# Designing a nanobody against an Actinomycetes carrier domain-containing protein

Target, a carrier domain-containing protein from Actinomycetes: MKPDWNTVEIELLDNVFYAFDAEKVRASDDLPRDGMLDSLSIVAILESLIEATGQEEEAFDDAQATDFRNLGAIRELYERI

Starting nanobody, numbered sequentially along its chain: QVQLQESGGGLVQAGGSLRLSCAASGRTFDILNNGWFRQAPGKEREFVAAITIVRDRTKYVDSVKGRFTISRDNSKNTVYLEMNSLKPEDTAVYYCGANQSLSGDYMTPDSIDYWGQGTQVTVSS

Predicted structure:
């Protein structure tokens, strides 16, 4: 069963963005520009989304780097899968 | 904007080895797949090898399997191509390329968003 976005967001803040103030992470419209996300963060986020959705990795094959630019973009990716 | 810069090309005798490097700078967040391509004079640019950021999946053109190894150092935003048992037919300009796709299955010249300027590899007999 697919958890609600709020559950997923908390897990991302705790497990991926743990080094940063959660309110700054939520407020950023461009996490990489703000120094809070890099390409390794994308791998960690993807693994969390795969576990949360129960999907295979291939379900995310159409995702692009820009789908991970901010929490809003990640939410949109999560909700369409 | 991403910039890619190749290095490590040169002249080598058949059977020799070279290591190419491709250093990425700028918005490296936009790079999820990296690949090496090569172009001999009068030929089209062809795929050589690719590596994805997710699970470091690798693919190779058949003619280089067992001789070339692609690898990535994420801490340096650098991709390498270790070339062993080089043959004269490997002579070409080698380009690194990158795209924003999560899957490496479409590493073709048409799918590349960012190209380096190329480095010459010449293998003498």
């Amino acid at each position: 069963m697919k958890p609600d976005w709020n559950t997923v967001e908390i897990e991302l803040l705790d497990n991926v963005f743990y080094a940063f103030d959660a309110e700054k992470v939520r407020a950023s419209d461009d996490l990489p520009r703000d120094g809070m996300l890099d390409s390794l963060s994308i791998v960690a986020i993807l693994e969390s989304l795969i576990e949360a959705t129960g999907q295979e990795e291939e379900a995310f094959d159409d995702a692009q780097a820009t789908d991970f630019r901010n929490l809003g973009a990640i939410r949109e990716l999560y909700e369409r899968i | 904007q991403v910039q890619l810069q190749e290095s490590g090309g040169g002249l080598v005798q058949a059977g020799g080895s070279l290591r190419l490097s491709c250093a990425a700078s700028g918005r490296t967040f936009d790079i999820l797949n990296n690949g090496w391509f090569r172009q001999a004079p009068g030929k089209e640019r062809e795929f050589v090898a690719a590596i994805t950021i997710v699970r470091d999946r690798t693919k190779y053109v058949d003619s280089v399997k067992g001789r070339f190894t692609i690898s990535r150092d994420n801490s340096k935003n650098t991709v390498y191509l270790e070339m062993n048992s080089l043959k004269p037919e490997d002579t070409a300009v080698y380009y690194c390329g990158a795209n924003q796709s999560l899957s490496g299955d479409y590493m073709t010249p048409d799918s590349i968003d960012y190209w380096g300027q190329g480095t010459q590899v010449t293998v003498s007999s």

All structures and changes in binding described here come from computation, and none has been measured.

## 1. Candidate D30G

The starting nanobody is our template, and the model cannot place it reliably on the target. What happens if D30G removes the acidic side chain of its CDR1 residue Asp30?

Prediction: Computed binding goes down, and the template stays. The candidate has no dependable placement either, so contacts cannot explain the drop.

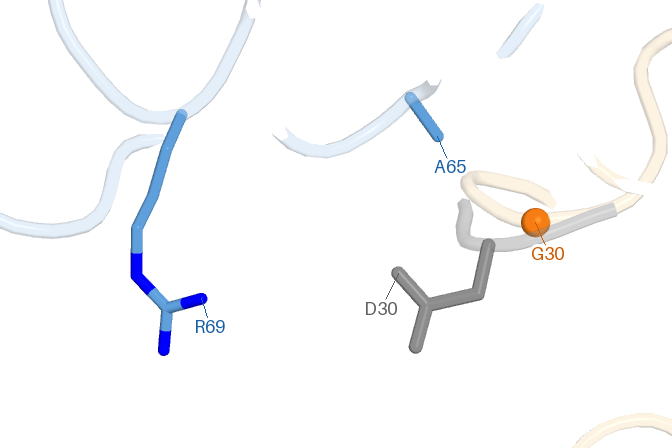
D30G near target Ala65 and Arg69, with the old side chain in gray, the new one in orange and target residues in blue. These views use one predicted model apiece and draw its polar contacts as dashes; the discussion ignores those that don't recur across predictions.

## 2. Candidate S103G

Ser103, in the binder's CDR3, has no established partner. Does it matter if S103G takes away its small polar side chain?

Prediction: The mutation is tolerated, without a gain, and is not kept. Gly103 forms a backbone-to-backbone hydrogen bond with target Asp61, a kind of contact that needs no side chain.

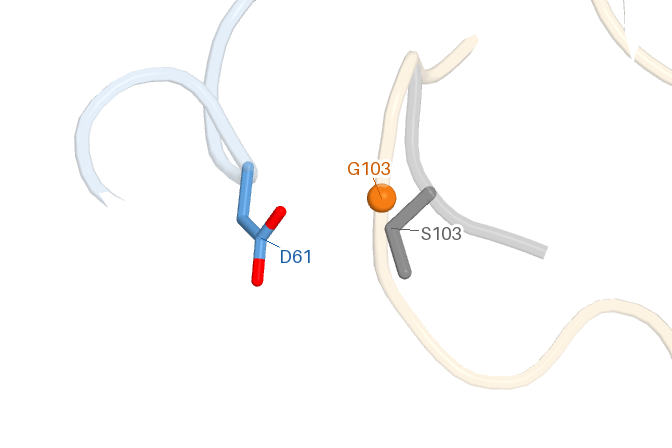
S103G beside target Asp61.

## 3. Candidate R55L

R55L replaces a long, positive side chain in CDR2 with a hydrophobic one. With no contacts assigned to binder Arg55, which way would you expect this to go?

Prediction: Computed binding is about level, so arginine stays. Leu55 only grazes target Leu46 and Glu57, probably burying too little surface to help.

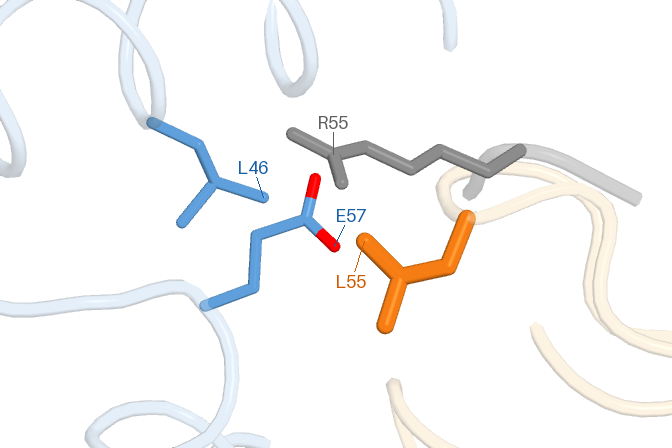
R55L near target Leu46 and Glu57, with the old binder laid onto the new pose.

## 4. Candidate R27H

Binder Arg27, in CDR1, also lacks a defined partner. What comes of R27H, which puts a shorter, mostly neutral ring in its place?

Prediction: The calculation disfavors it, and the binder's position remains uncertain. Losing a positive charge may be costly against such an acidic target, though no contact in this candidate demonstrates that.

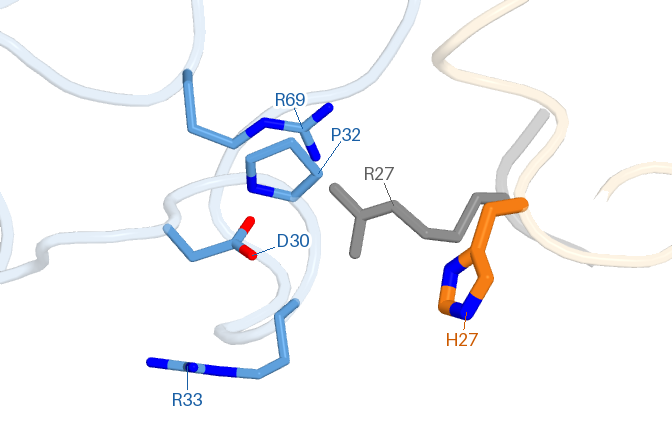
R27H with target Asp30, Pro32, Arg33 and Arg69.

## 5. Candidate Q100H

In CDR3, we cannot yet say what binder Gln100 touches. Can the polar ring introduced by Q100H stand in for its flexible amide?

Prediction: By the model, this candidate is less likely to bind. No trustworthy arrangement of the two proteins emerges, leaving the cause open.

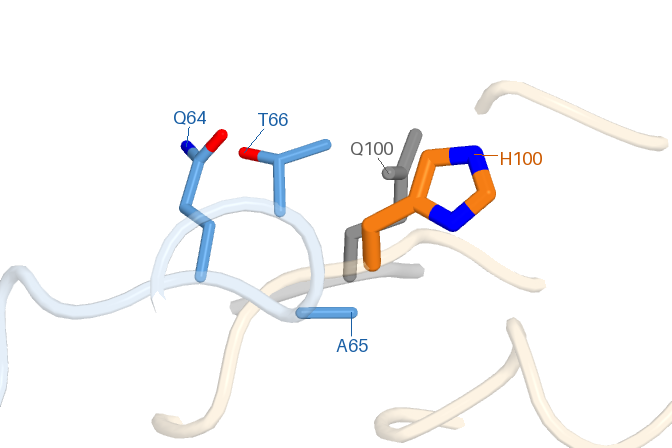
Q100H near target Gln64, Ala65 and Thr66.

## 6. Candidate Q100P

Take the same Gln100, still without known contacts. What if Q100P constrains the backbone with a proline?

Prediction: Proline is predicted to be tolerated, and the template is unchanged. Pro100 makes a backbone hydrogen bond with the backbone of target Ala65. Since proline has no amide hydrogen to donate, its carbonyl is presumably the acceptor.

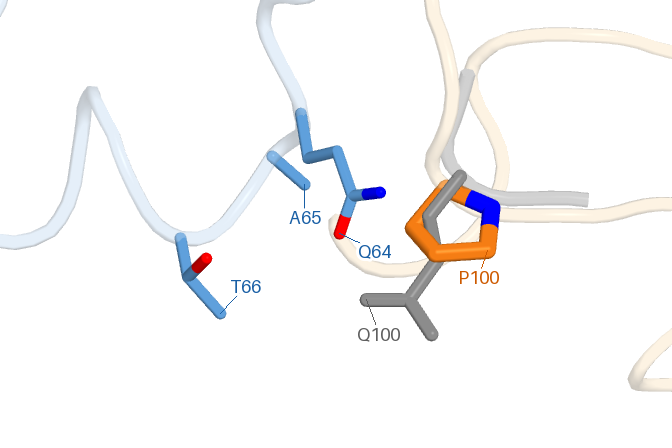
Q100P alongside target Gln64, Ala65 and Thr66.

## 7. Candidate I31H

Binder Ile31 is a branched, hydrophobic CDR1 residue whose relation to the target is unresolved. How does the more polar I31H fare?

Prediction: The mutation is predicted to be damaging. The nanobody still finds no settled site, so there is no interface to explain why.

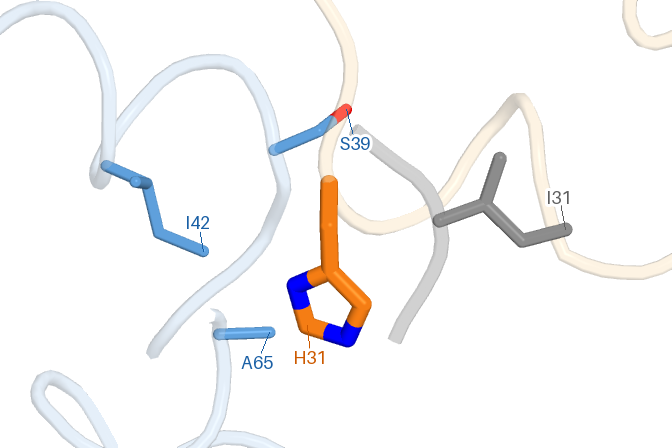
I31H with target Ser39, Ile42 and Ala65.

## 8. Candidate L32W

Next door, binder Leu32 likewise has no assigned contacts. What does L32W do by offering a much larger, aromatic surface?

Prediction: Computed binding falls, and the complex stays poorly defined. Extra hydrophobic area alone appears insufficient here, perhaps because the ring has nowhere suitable to sit.

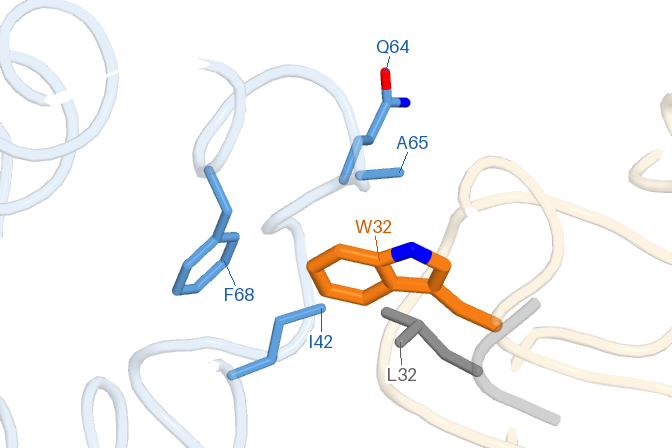
L32W among target Ile42, Gln64, Ala65 and Phe68.

## 9. Candidate R55G

Return to binder Arg55, whose partners remain unknown and where leucine is tolerated. What if R55G removes the side chain altogether?

Prediction: This candidate is disfavored by the calculation and has no reliable placement. Leucine also lacks the charge, so the cost may come from glycine making CDR2 more flexible.

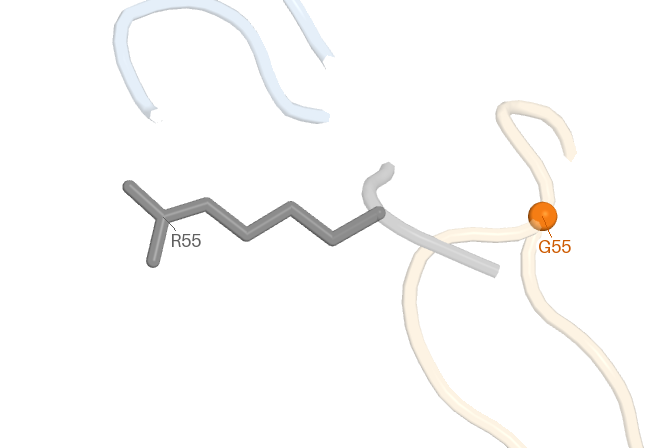
R55G, with the old binder laid onto the new pose and no target residue close enough to draw.

## 10. Candidate L32R

L32R puts a positive charge at binder Leu32, which still has no defined neighbors on the target. How does that play against an acidic protein?

Prediction: The model makes this candidate less likely to bind, with its position again unresolved. Complementing the target's overall charge is apparently not enough at this position.

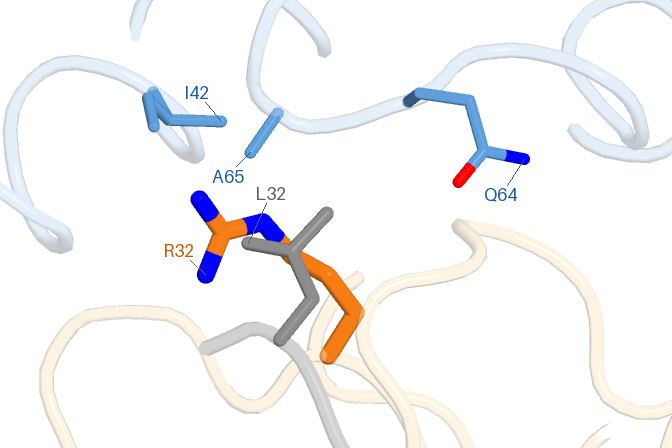
L32R near target Ile42, Gln64 and Ala65.

## 11. Candidate F29T

Binder Phe29 is a bulky CDR1 aromatic with no established contacts. What follows when F29T substitutes a small, branched side chain bearing a hydroxyl?

Prediction: Computed binding goes up sharply, and this candidate becomes the template. The nanobody now has a defined placement, with Thr29 nestled against target Pro32, Leu37, Asp38 and Ile42. Threonine plausibly fits where phenylalanine is too large, and its methyl and hydroxyl groups may suit this partly hydrophobic, partly polar patch.

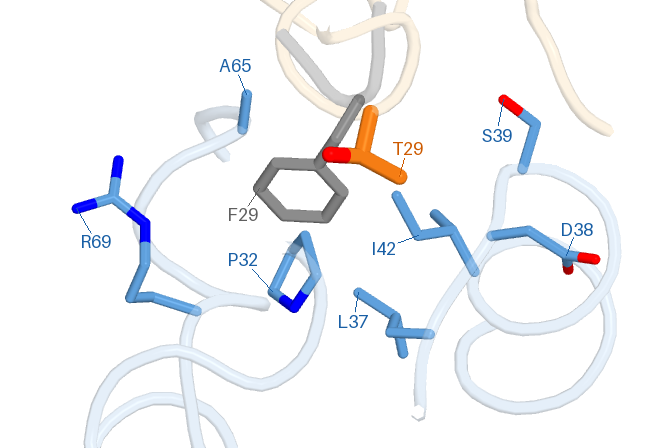
F29T with nearby target residues, including Pro32, Leu37, Asp38 and Ile42.

## 12. Candidate Q100Y

In the template carrying Thr29, the backbone of binder Gln100 hydrogen-bonds to that of target Ala65. Does the side-chain change Q100Y matter to such a contact?

Prediction: The calculation strongly disfavors it, and the defined placement is lost. With histidine also disfavored and proline tolerated on the earlier template, a reasonable inference is that aromatic rings hinder the close approach of the two backbones.

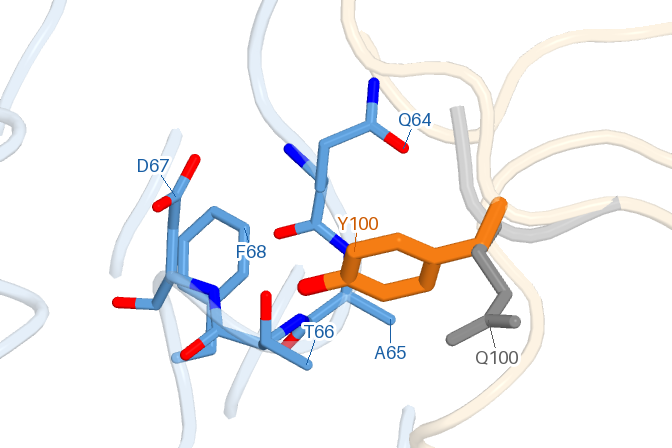
Q100Y laid onto the earlier design's pose, with target residues Gln64 through Phe68.

## 13. Candidate L32G

Binder Leu32 now rests against target Ile42, Gln64, Ala65 and Phe68. What is the effect of stripping it to the backbone with L32G?

Prediction: The mutation is predicted to be severely damaging. Gly32 merely brushes target Ala65. Binder Thr29 loses target Ile42, and binder Val54 and Arg55 stop packing against target Glu47. New contacts, from binder Asp30 to target Thr66 and from binder Leu102 to target Gln64 and Ala65, do not compensate. Leucine seems to help seat the surrounding loops.

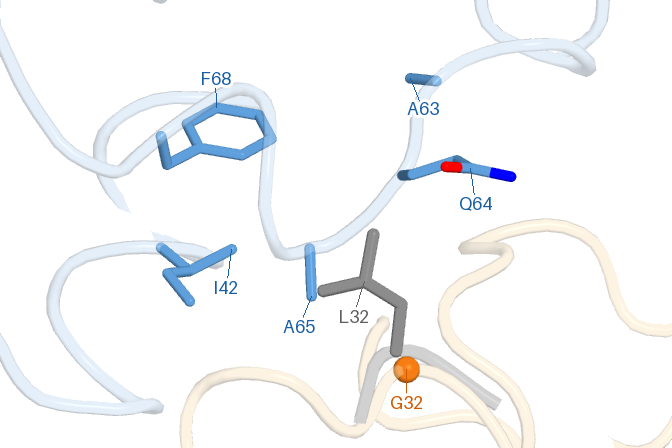
L32G with target Ile42, Ala63, Gln64, Ala65 and Phe68.

## 14. Candidate T29M

Binder Thr29 touches target Pro32, Leu37, Asp38 and Ile42. How does this patch receive the longer, flexible, hydrophobic side chain of T29M?

Prediction: Computed binding drops steeply, and the model can no longer place the nanobody with confidence. Methionine, like phenylalanine, probably needs more room than the site offers.

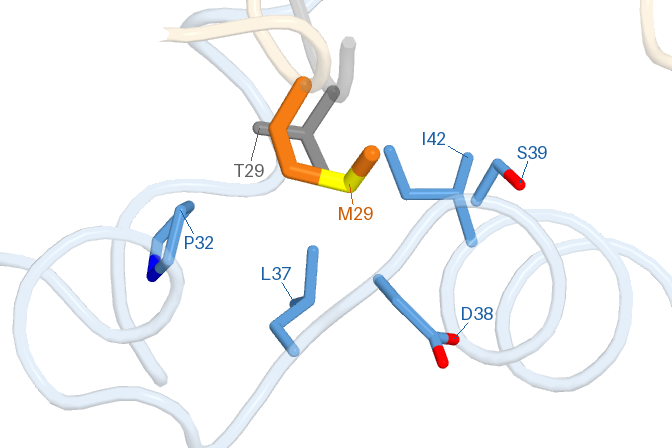
T29M among target Pro32, Leu37, Asp38, Ser39 and Ile42.

## 15. Candidate R55K

Binder Arg55 lies against target Glu47, Ile50 and Glu57, forming salt bridges with the glutamates. R55K keeps the charge but changes the group carrying it. What would you expect?

Prediction: Computed binding is essentially unchanged, and the template keeps arginine. Lys55 holds no persistent target contact; binder Ile53 gains target Ser39, while binder Val54 loses target Glu47. The salt bridges at position 55 therefore appear dispensable, consistent with the earlier tolerance of leucine.

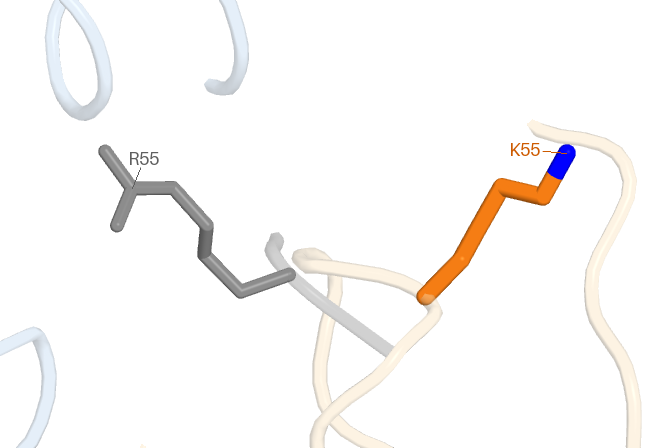
R55K, with the old binder superposed on the new pose and no target residue within drawing range.

## 16. Candidate R57Y

Another CDR2 arginine, binder Arg57, leans on target Glu57 and forms salt bridges with it and Asp61. What happens when R57Y brings in a neutral aromatic?

Prediction: The candidate is less likely to bind, by the model. Tyr57 finds no lasting partner, and binder Val54 and Arg55 both lose target Glu47, salt bridge included. The charge of Arg57 may help hold CDR2 against this acidic surface.

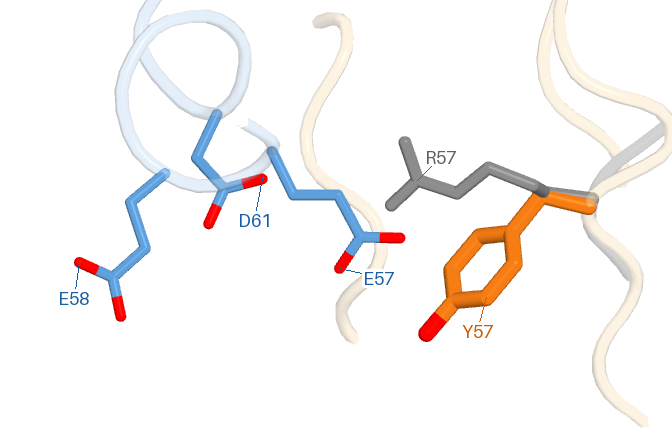
R57Y with target Glu57, Glu58 and Asp61.

## 17. Candidate L32V

Consider binder Leu32 again, against target Ile42, Gln64, Ala65 and Phe68. L32V keeps a branched hydrocarbon but shortens it by one carbon. Does the site notice?

Prediction: Valine is heavily disfavored by the calculation, and the complex loses its clear arrangement. Since glycine, tryptophan and arginine also fare worse than leucine, the site seems to need leucine's particular reach and shape as well as its hydrophobicity.

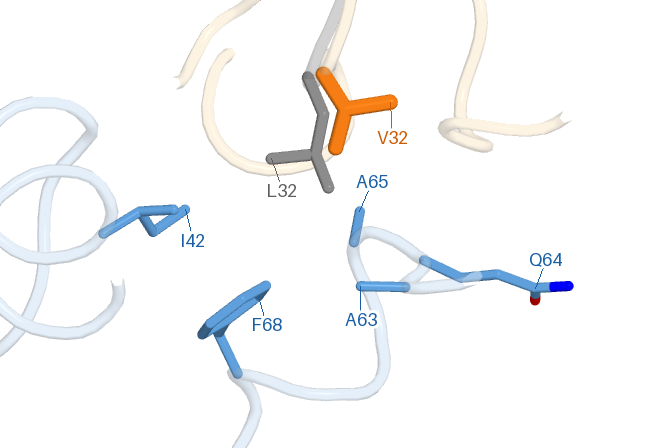
L32V beside target Ile42, Ala63, Gln64, Ala65 and Phe68.

## 18. Candidate V54L

In CDR2, binder Val54 contacts target Leu46 and Glu47. What does lengthening it by one carbon with V54L do?

Prediction: The mutation is predicted to be advantageous and joins F29T in the template. Leu54 sits against target Leu46 and Ile50, so its extra reach probably makes a better hydrophobic match with this helix. Binder Arg27 also gains packing with target Pro32. Binder Arg55 gives up its packing against target Glu47, Ile50 and Glu57 but retains its salt bridges.

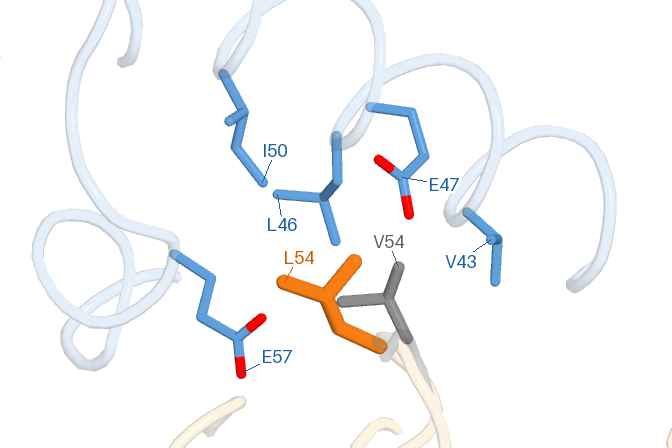
V54L with target Val43, Leu46, Glu47, Ile50 and Glu57.

## 19. Candidate T29Y

With Leu54 in place, binder Thr29 still meets target Pro32, Leu37, Asp38 and Ile42. What if T29Y presents a hydroxyl on an aromatic ring instead?

Prediction: Computed binding goes down by a wide margin, so threonine stays. Tyr29 keeps target Pro32 and Asp38 but misses Leu37 and Ile42. Binder Arg27 loses both its salt bridge to target Asp30 and its packing with target Pro32. As with phenylalanine and methionine, bulk is the likely problem.

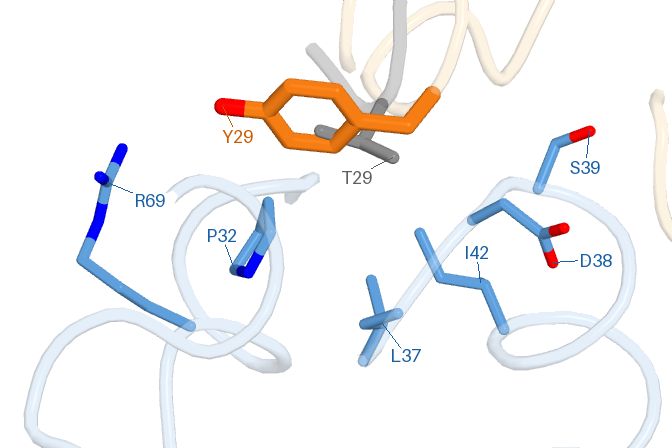
T29Y with nearby target residues, including Pro32, Leu37, Asp38 and Ile42.

## What does this target want from a binder?

The best design overall carries F29T and V54L. It has a confidently modelled interface and is predicted to be far more likely to bind than the starting nanobody.

Final sequence: QVQLQESGGGLVQAGGSLRLSCAASGRTTDILNNGWFRQAPGKEREFVAAITILRDRTKYVDSVKGRFTISRDNSKNTVYLEMNSLKPEDTAVYYCGANQSLSGDYMTPDSIDYWGQGTQVTVSS

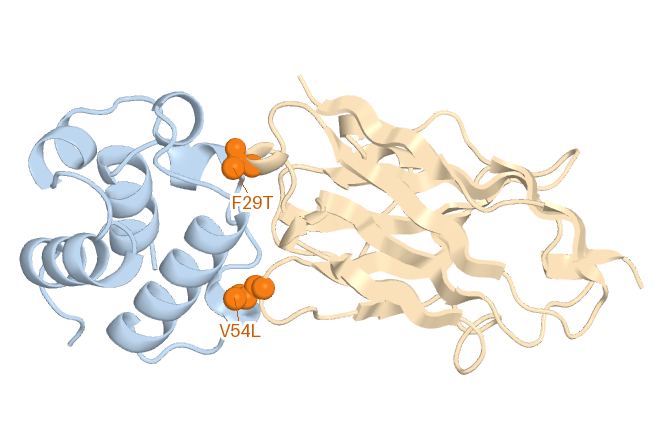
The whole final complex, with the target in pale blue, the binder in pale orange and the side chains changed by F29T and V54L as orange spheres.

In CDR1, the predictions favor a close fit. Binder position 29 does best with compact threonine against target Pro32, Leu37, Asp38 and Ile42, and position 32 with leucine against target Ile42, Gln64 and Ala65. In CDR2, they favor leucine at 54, reaching target Leu46 and Ile50, while neighboring binder Ile53 covers target Ile42 and Val43.

Around this packing, the predictions favor keeping particular positive charges: binder Arg27 opposite target Asp30, and binder Arg57 opposite target Glu57, Glu58 and Asp61. Binder position 55 is more permissive despite its salt bridges.

CDR3 pairs backbone with backbone, joining binder Gln100, Leu102 and Ser103 to target Ala65, Ala63 and Asp61, respectively. Leu102 also lies against target Leu46 and Phe60, and binder Asp105 sits near the like charge of target Asp61, but no candidate tests either residue.

The calculations argue against large side chains at binder position 29, departures from leucine at 32, aromatic rings at 100, glycine at 30 or 55, histidine at 31, and loss of arginine at 27 or 57. What they favor is packing side chains sized to their sites, flanked by arginines that meet the target's acidic residues.